A lysine stands among largely nonpolar side chains on one helix of the target, a winged helix DNA-binding domain-containing protein from Halobacteria. That helix, a nearby pair of glutamates and a leucine-bearing loop form most of the site for a 63-residue, three-helix minibinder.

Target sequence: MVTDPREAVADLPPSAKLVFVVLENHERLTQAAIAEETLLPQRTVRYALEELREADVLHEELNIMDARQRFYSLSADEPDDDDPPVGLASESPASAR

Starting binder sequence: PSAAERRLALLARILRKLRELFPKRYDRSLDAMESAIDRSRDAEATIERLRRMVERVVAGGAQ

Here is the predicted structure of the unmutated complex.
Amino acid sequence: MVTDPREAVADLPPSAKLVFVVLENHERLTQAAIAEETLLPQRTVRYALEELREADVLHEELNIMDARQRFYSLSADEPDDDDPPVGLASESPASAR
Amino acid sequence: PSAAERRLALLARILRKLRELFPKRYDRSLDAMESAIDRSRDAEATIERLRRMVERVVAGGAQ
């Protein structure tokens, strides 16, 4: 299986790797916050986010306090991850009990 | 600590994570950045220096 998000990022430019690590260390950030944390220009951060989006590891949502901005997070680490319906399905983590 | 000092501390943690999570291709650059942080006497000047170092690494990979 090669769906490990770290493997998906391994071939990306250094800017994308840096942004990826920053997102692992934060719940969710706007583009401007990512630029501050990575020390990259916002243009470079925008490029890095595009690379992460193409690698299918990026989650985007509107900022409920300011709809002109988006929050970015990793798909595998969704901050508002609702539990899937819990049942007898073997694919549900809750069925592990 | 000041905002700049917090940013340096977080960046040092992020650089260490980058070394652990990805191939060792960037170890020399990461060593230089971590050393700059460890020797810092002026957080704002160090951040600007680090910003240039990061841009050089990115330009080499993005070019």

All structures and outcomes here come from computational prediction, and none from experiment. Each variant is made from and compared with the parent, meaning the best design up to that point.

## Variant 1

Tyrosine 26 to glutamate is combined with arginine 51 to aspartate. In the parent, Tyr26 hydrogen-bonds to target Lys17, and Arg51 lies against target Leu39. The variant is predicted to bind worse and is set aside. It cannot be placed reliably on the target; shorter, acidic side chains may cover these spots poorly, but their effects cannot be separated.

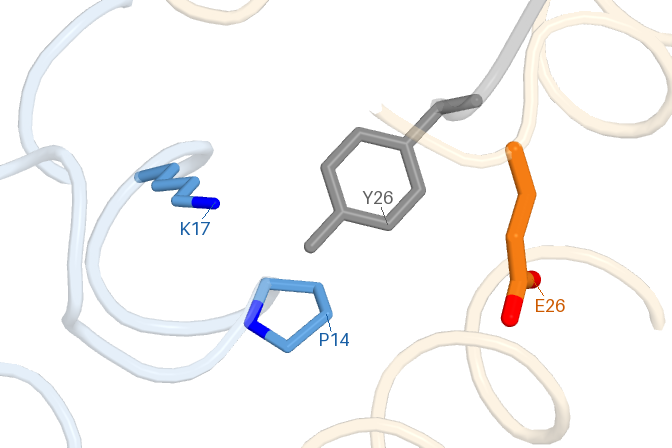
Tyrosine 26 to glutamate near target Pro14 and Lys17, with the old side chain gray, the new one orange and target residues blue. Throughout, dashed lines are the polar contacts of just the one model drawn; the text counts only contacts that most of the models share.

## Variant 2

Leucine 10 to arginine replaces a residue that only grazes target His26 and Glu37. This design is predicted to bind better and becomes the parent. Arg10 lies along target Glu37 and forms a salt bridge with it, which probably explains the gain. Elsewhere, binder Lys17 gains a salt bridge to target Glu24, while binder Arg7 loses one to target Glu36.

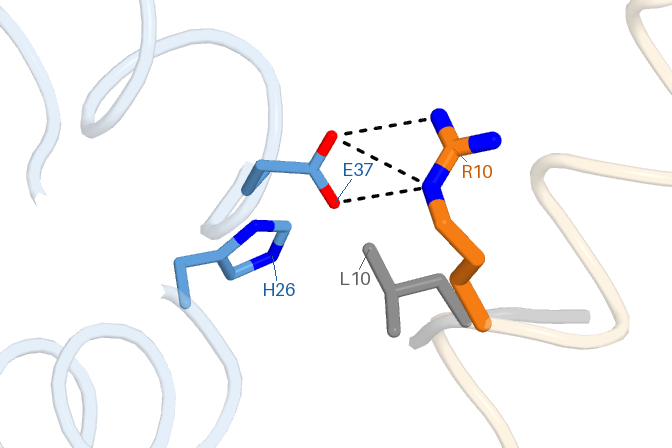
Leucine 10 to arginine, with target His26 and Glu37.

## Variant 3

Isoleucine 14 to threonine alters a side chain resting on target Val21 and Val22. The result is predicted to bind far better, and Thr14 is carried forward. Threonine only brushes the target, but its neighbors rearrange: binder Leu18 moves from target Val21 to target Leu18, binder Glu20 pairs with target Arg6, and binder Leu21 reaches target Val9. A smaller, more polar residue may let the first helix settle more favorably.

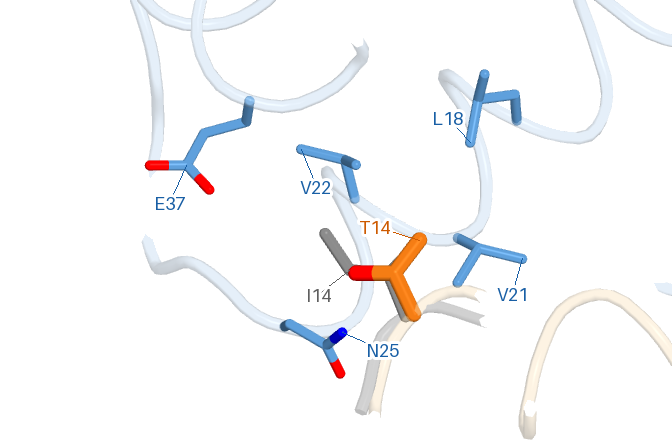
Isoleucine 14 to threonine among target Leu18, Val21, Val22, Asn25 and Glu37.

## Variant 4

The replacement is lysine 17 to arginine. Binder Lys17 lies against target Val21 and hydrogen-bonds to target Asn25. Predicted binding is about the same, so the parent stays. Arg17 keeps the Val21 contact and trades the hydrogen bond for a salt bridge with target Glu24. Binder Glu20 loses its bridge to target Arg6, so gains and losses may cancel.

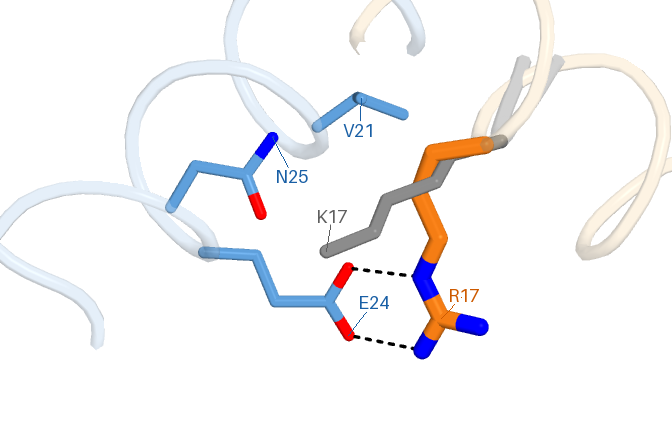
Lysine 17 to arginine beside target Val21, Glu24 and Asn25.

## Variant 5

Threonine 14 to valine accompanies lysine 17 to phenylalanine. Thr14 lightly touches target Leu18, Val21, Val22 and Asn25, and binder Lys17 contacts Val21 and Asn25. The pair is predicted to bind far worse and is dropped. No dependable bound arrangement emerges. Neither new side chain can hydrogen-bond to target Asn25, a possible cause, though neither can be blamed individually.

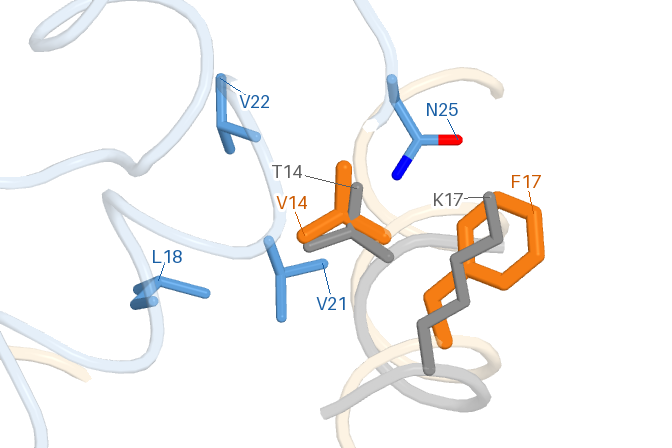
Threonine 14 to valine and lysine 17 to phenylalanine, with target Leu18, Val21, Val22 and Asn25.

## Variant 6

Glycine 61 to arginine adds a side chain to the binder's tail, where Gly61 skims target Pro14. Predicted binding is essentially unchanged, and glycine is retained. Arg61 finds no lasting partner on the target, perhaps because the chain end is mobile.

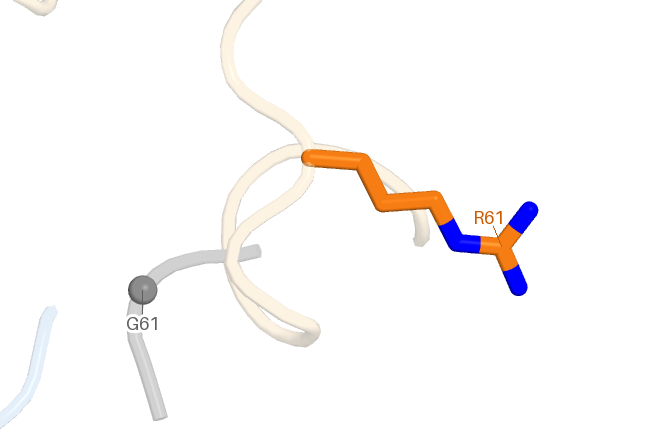
Glycine 61 to arginine, with the parent laid onto the new pose and no target residue close enough to draw.

## Variant 7

This variant joins threonine 14 to proline with leucine 21 to tyrosine. Thr14 makes only glancing contacts, whereas Leu21 nestles among target Arg6, Val9, Lys17 and Phe20. It is predicted to bind far worse and is not kept. Tyr21 adds contact with target Val21 and a hydrogen bond to target Glu24, while Pro14 hardly meets the target. Proline may distort the first helix, although tyrosine's bulk could also contribute.

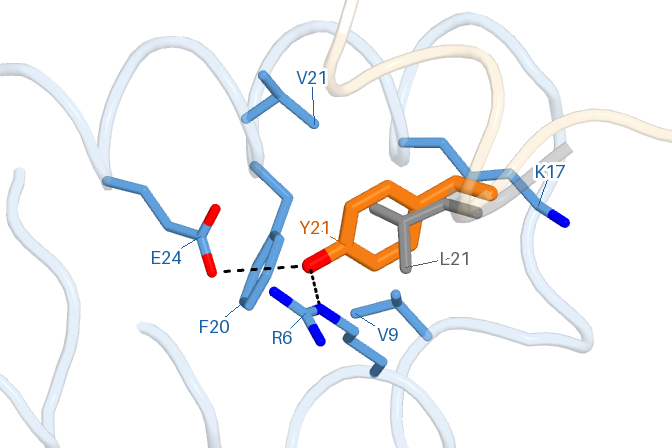
Leucine 21 to tyrosine among target Arg6, Val9, Lys17, Phe20, Val21 and Glu24.

## Variant 8

Arginine 7 to glutamate reverses the charge of a residue that hydrogen-bonds to the backbone of target Glu36. Binding is predicted to be far worse, so Arg7 stays. The binder's placement becomes uncertain. A glutamate side chain cannot donate that hydrogen bond and may be repelled by target Glu36 and Glu37.

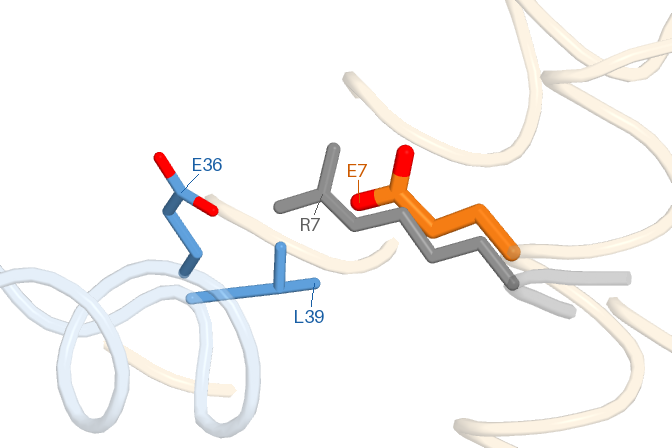
Arginine 7 to glutamate near target Glu36 and Leu39.

## Variant 9

Glutamate 20 to aspartate shortens the side chain that forms a salt bridge with target Arg6. The variant is predicted to bind worse and is discarded. Asp20 scarcely reaches Arg6, suggesting that the charge needs glutamate's length. A new hydrogen bond from binder Thr14 to target Asn25 apparently does not compensate.

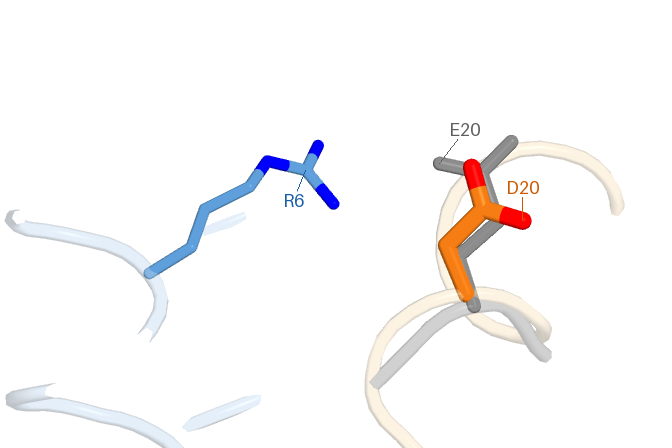
Glutamate 20 to aspartate, with target Arg6.

## Variant 10

Phenylalanine 22 to leucine is paired with glutamate 55 to tryptophan. Phe22, in a binder loop, rests on target Pro14 and Lys17; Glu55, on the third helix, has no consistent target contact. The combination is predicted to bind better, and both replacements enter the parent. Leu22 keeps only the Pro14 contact, while Trp55 covers target Pro41 and Thr44. The newly buried surface plausibly helps, but neither replacement is tested alone.

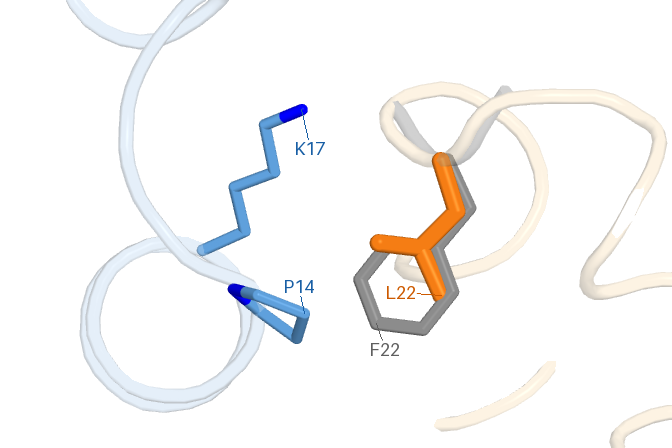
Phenylalanine 22 to leucine beside target Pro14 and Lys17.

## Variant 11

Leucine 50 to arginine changes a third-helix residue in marginal contact with target Leu39. This design is predicted to bind far worse, and leucine remains. The complex has no well-defined arrangement. So slight a contact does not explain the loss; Leu50 may instead support the binder's own core, where a charge would be costly.

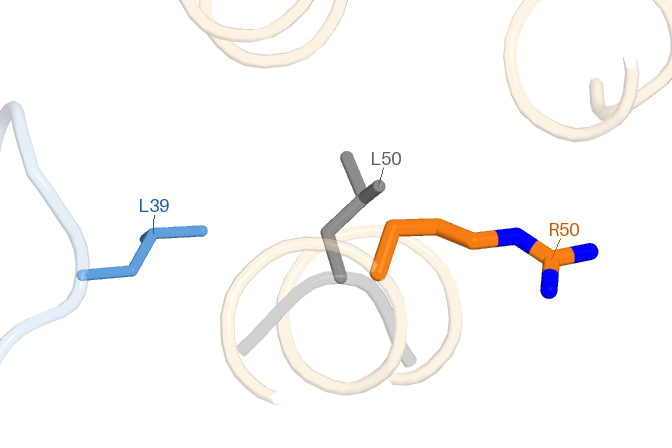
Leucine 50 to arginine near target Leu39, with the variant laid onto the parent's pose.

## Variant 12

Leucine 21 to glutamine affects the residue lodged among target Arg6, Val9, Lys17 and Phe20, with a backbone hydrogen bond to that lysine. Predicted binding is far worse, and the parent stands. No trustworthy placement is found. Glutamine is similar in size but polar, and probably suits this largely nonpolar patch poorly.

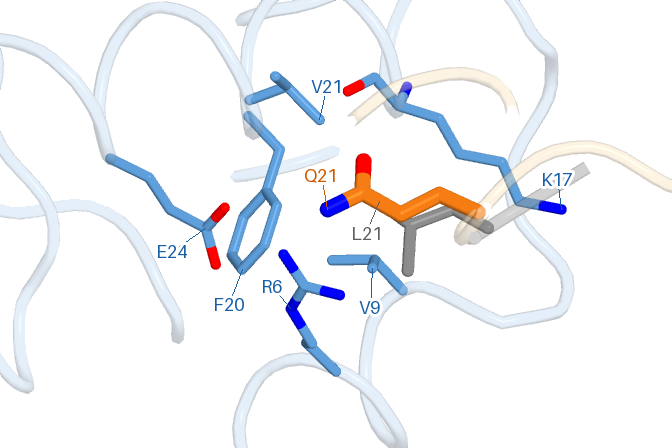
Leucine 21 to glutamine, laid onto the parent's pose, with target Arg6, Val9, Lys17, Phe20, Val21 and Glu24.

## Variant 13

Leucine 21 to phenylalanine puts a ring where leucine meets target Arg6, Val9, Lys17 and Phe20. The variant is predicted to bind worse and is not adopted. Phe21 preserves those contacts and adds target Val21, so contacts alone do not explain the result. The rigid ring may fit less comfortably than leucine.

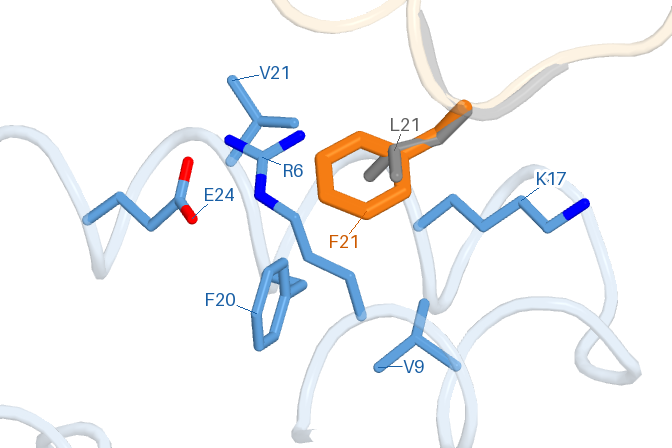
Leucine 21 to phenylalanine among target Arg6, Val9, Lys17, Phe20, Val21 and Glu24.

## Variant 14

Arginine 7 to isoleucine comes with arginine 51 to histidine. Arg7 hydrogen-bonds to the backbone of target Glu36, and Arg51 leans on target Leu39. The resulting design is predicted to bind worse, so both arginines stay. Ile7 makes no persistent contact, whereas His51 still touches Leu39 and adds a hydrogen bond to its backbone. Losing the Arg7 bond is a plausible cause, though it is not isolated here.

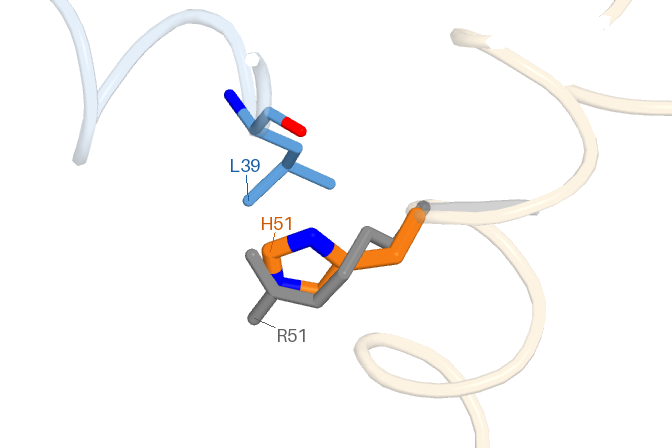
Arginine 51 to histidine beside target Leu39.

## Variant 15

Valine 54 to glycine removes a side chain that lightly touches target Leu18, Thr38, Leu39 and Leu40. Without it, the design is predicted to bind far worse, and valine is kept. Gly54 has no stable target contact, though binder Val58 gains target Pro14 and Leu18. Glycine may leave a cavity and destabilize the third helix.

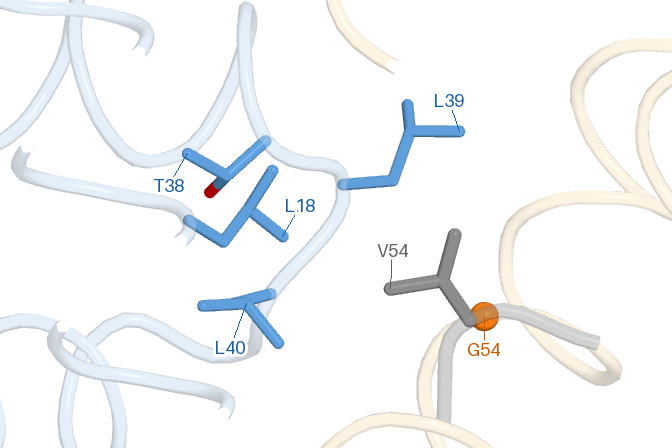
Valine 54 to glycine, with target Leu18, Thr38, Leu39 and Leu40.

## Variant 16

Arginine 10 to asparagine is made together with leucine 18 to aspartate. Arg10 pairs with target Glu37, and binder Leu18 sits against target Lys17 and Leu18. The variant is predicted to bind far worse and is rejected. Its position on the target is unresolved. Losing a salt bridge and burying a carboxylate could each contribute.

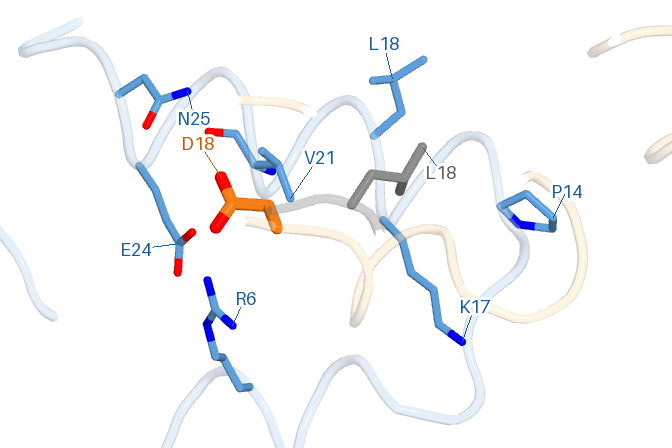
Leucine 18 to aspartate, laid onto the parent's pose, with target residues including Pro14, Lys17, Leu18 and Val21.

## Variant 17

Lysine 17 to arginine returns, now in the parent carrying Leu22 and Trp55. The lysine still contacts target Val21 and Asn25. The two designs are predicted to bind about equally, so lysine stays. Arg17 keeps Val21 and bridges to target Glu24, but the lost Asn25 bond and the nearby positive charge of target Arg6 may offset that gain.

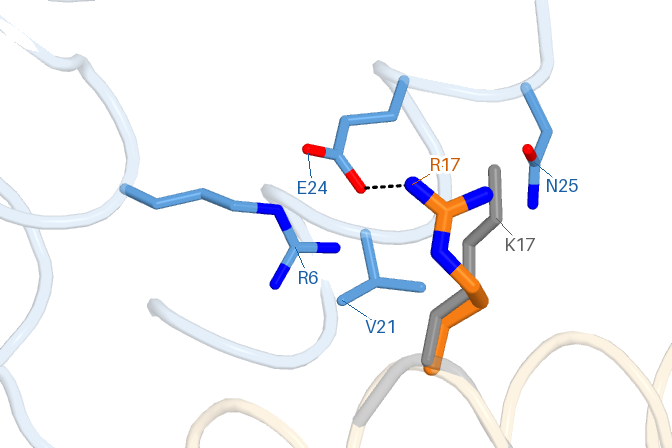
Lysine 17 to arginine near target Arg6, Val21, Glu24 and Asn25.

## Variant 18

Arginine 10 to alanine and arginine 51 to methionine replace partners of target Glu37 and Leu39, respectively. Binding is predicted to be worse, and neither is carried forward. Met51 still rests on Leu39, while Ala10 no longer engages the target. The missing salt bridge seems the likelier cause, although the pairing leaves this open.

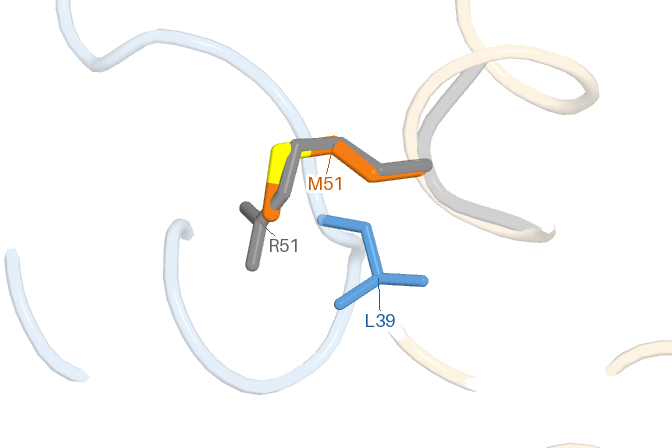
Arginine 51 to methionine beside target Leu39.

## Variant 19

Leucine 21 to glutamate introduces a charge where leucine contacts target Arg6, Val9, Lys17 and Phe20. The variant is predicted to bind worse, and leucine is retained. Glu21 loses Val9 and Phe20 and forms a salt bridge with Arg6, while binder Glu20 loses its own. Nonpolar packing thus appears to be sacrificed for no net gain in charge pairing.

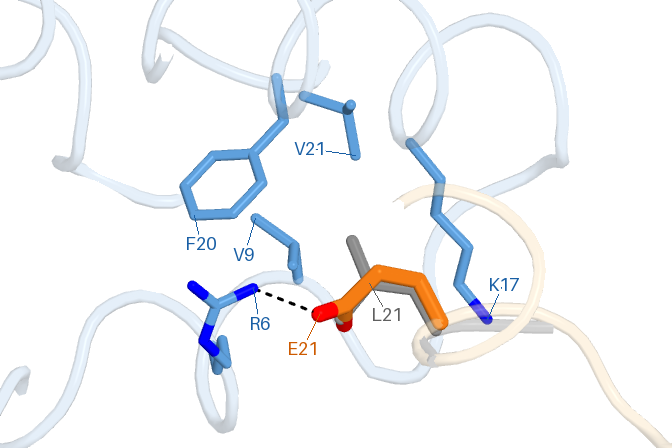
Leucine 21 to glutamate among target Arg6, Val9, Lys17, Phe20 and Val21.

## What the predictions favor

The best design overall is variant 10, which is predicted to bind far better than the start and has a confidently modelled interface. It carries leucine 10 to arginine, isoleucine 14 to threonine, phenylalanine 22 to leucine and glutamate 55 to tryptophan.

Final binder sequence: PSAAERRLARLARTLRKLRELLPKRYDRSLDAMESAIDRSRDAEATIERLRRMVWRVVAGGAQ

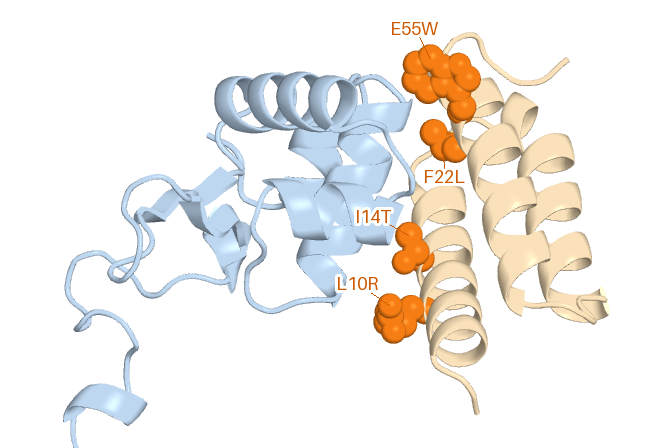
The final complex, with the target pale blue, the binder pale orange and side chains that differ from the start as orange spheres.

The predictions favor a first helix with leucines at positions 18 and 21, both against target Lys17, and a small, polar threonine at 14 beside target Val21. Long charged side chains flank them: binder Arg7 reaches the backbone of target Glu36, Arg10 pairs with target Glu37, and Glu20 pairs with target Arg6. Binder position 17 accepts lysine or arginine.

The remaining interface relies mainly on packing. Binder Leu22 and Tyr26 cover target Pro14, Leu11 and Arg51 meet target Leu39, Val58 meets target Ser15 and Leu40, and Trp55 extends over target Pro41 and Thr44. Binder Leu50 and Val54 are worth keeping despite their light contacts.

In the binder, the predictions disfavor polar or aromatic residues at 21, an acid at 7, a shorter acid at 20, arginine at 50 and glycine at 54. Proline at 14, aspartate at 18, nonpolar residues at both 14 and 17, and acids at both 26 and 51 also look unfavorable, though that evidence comes only from paired replacements.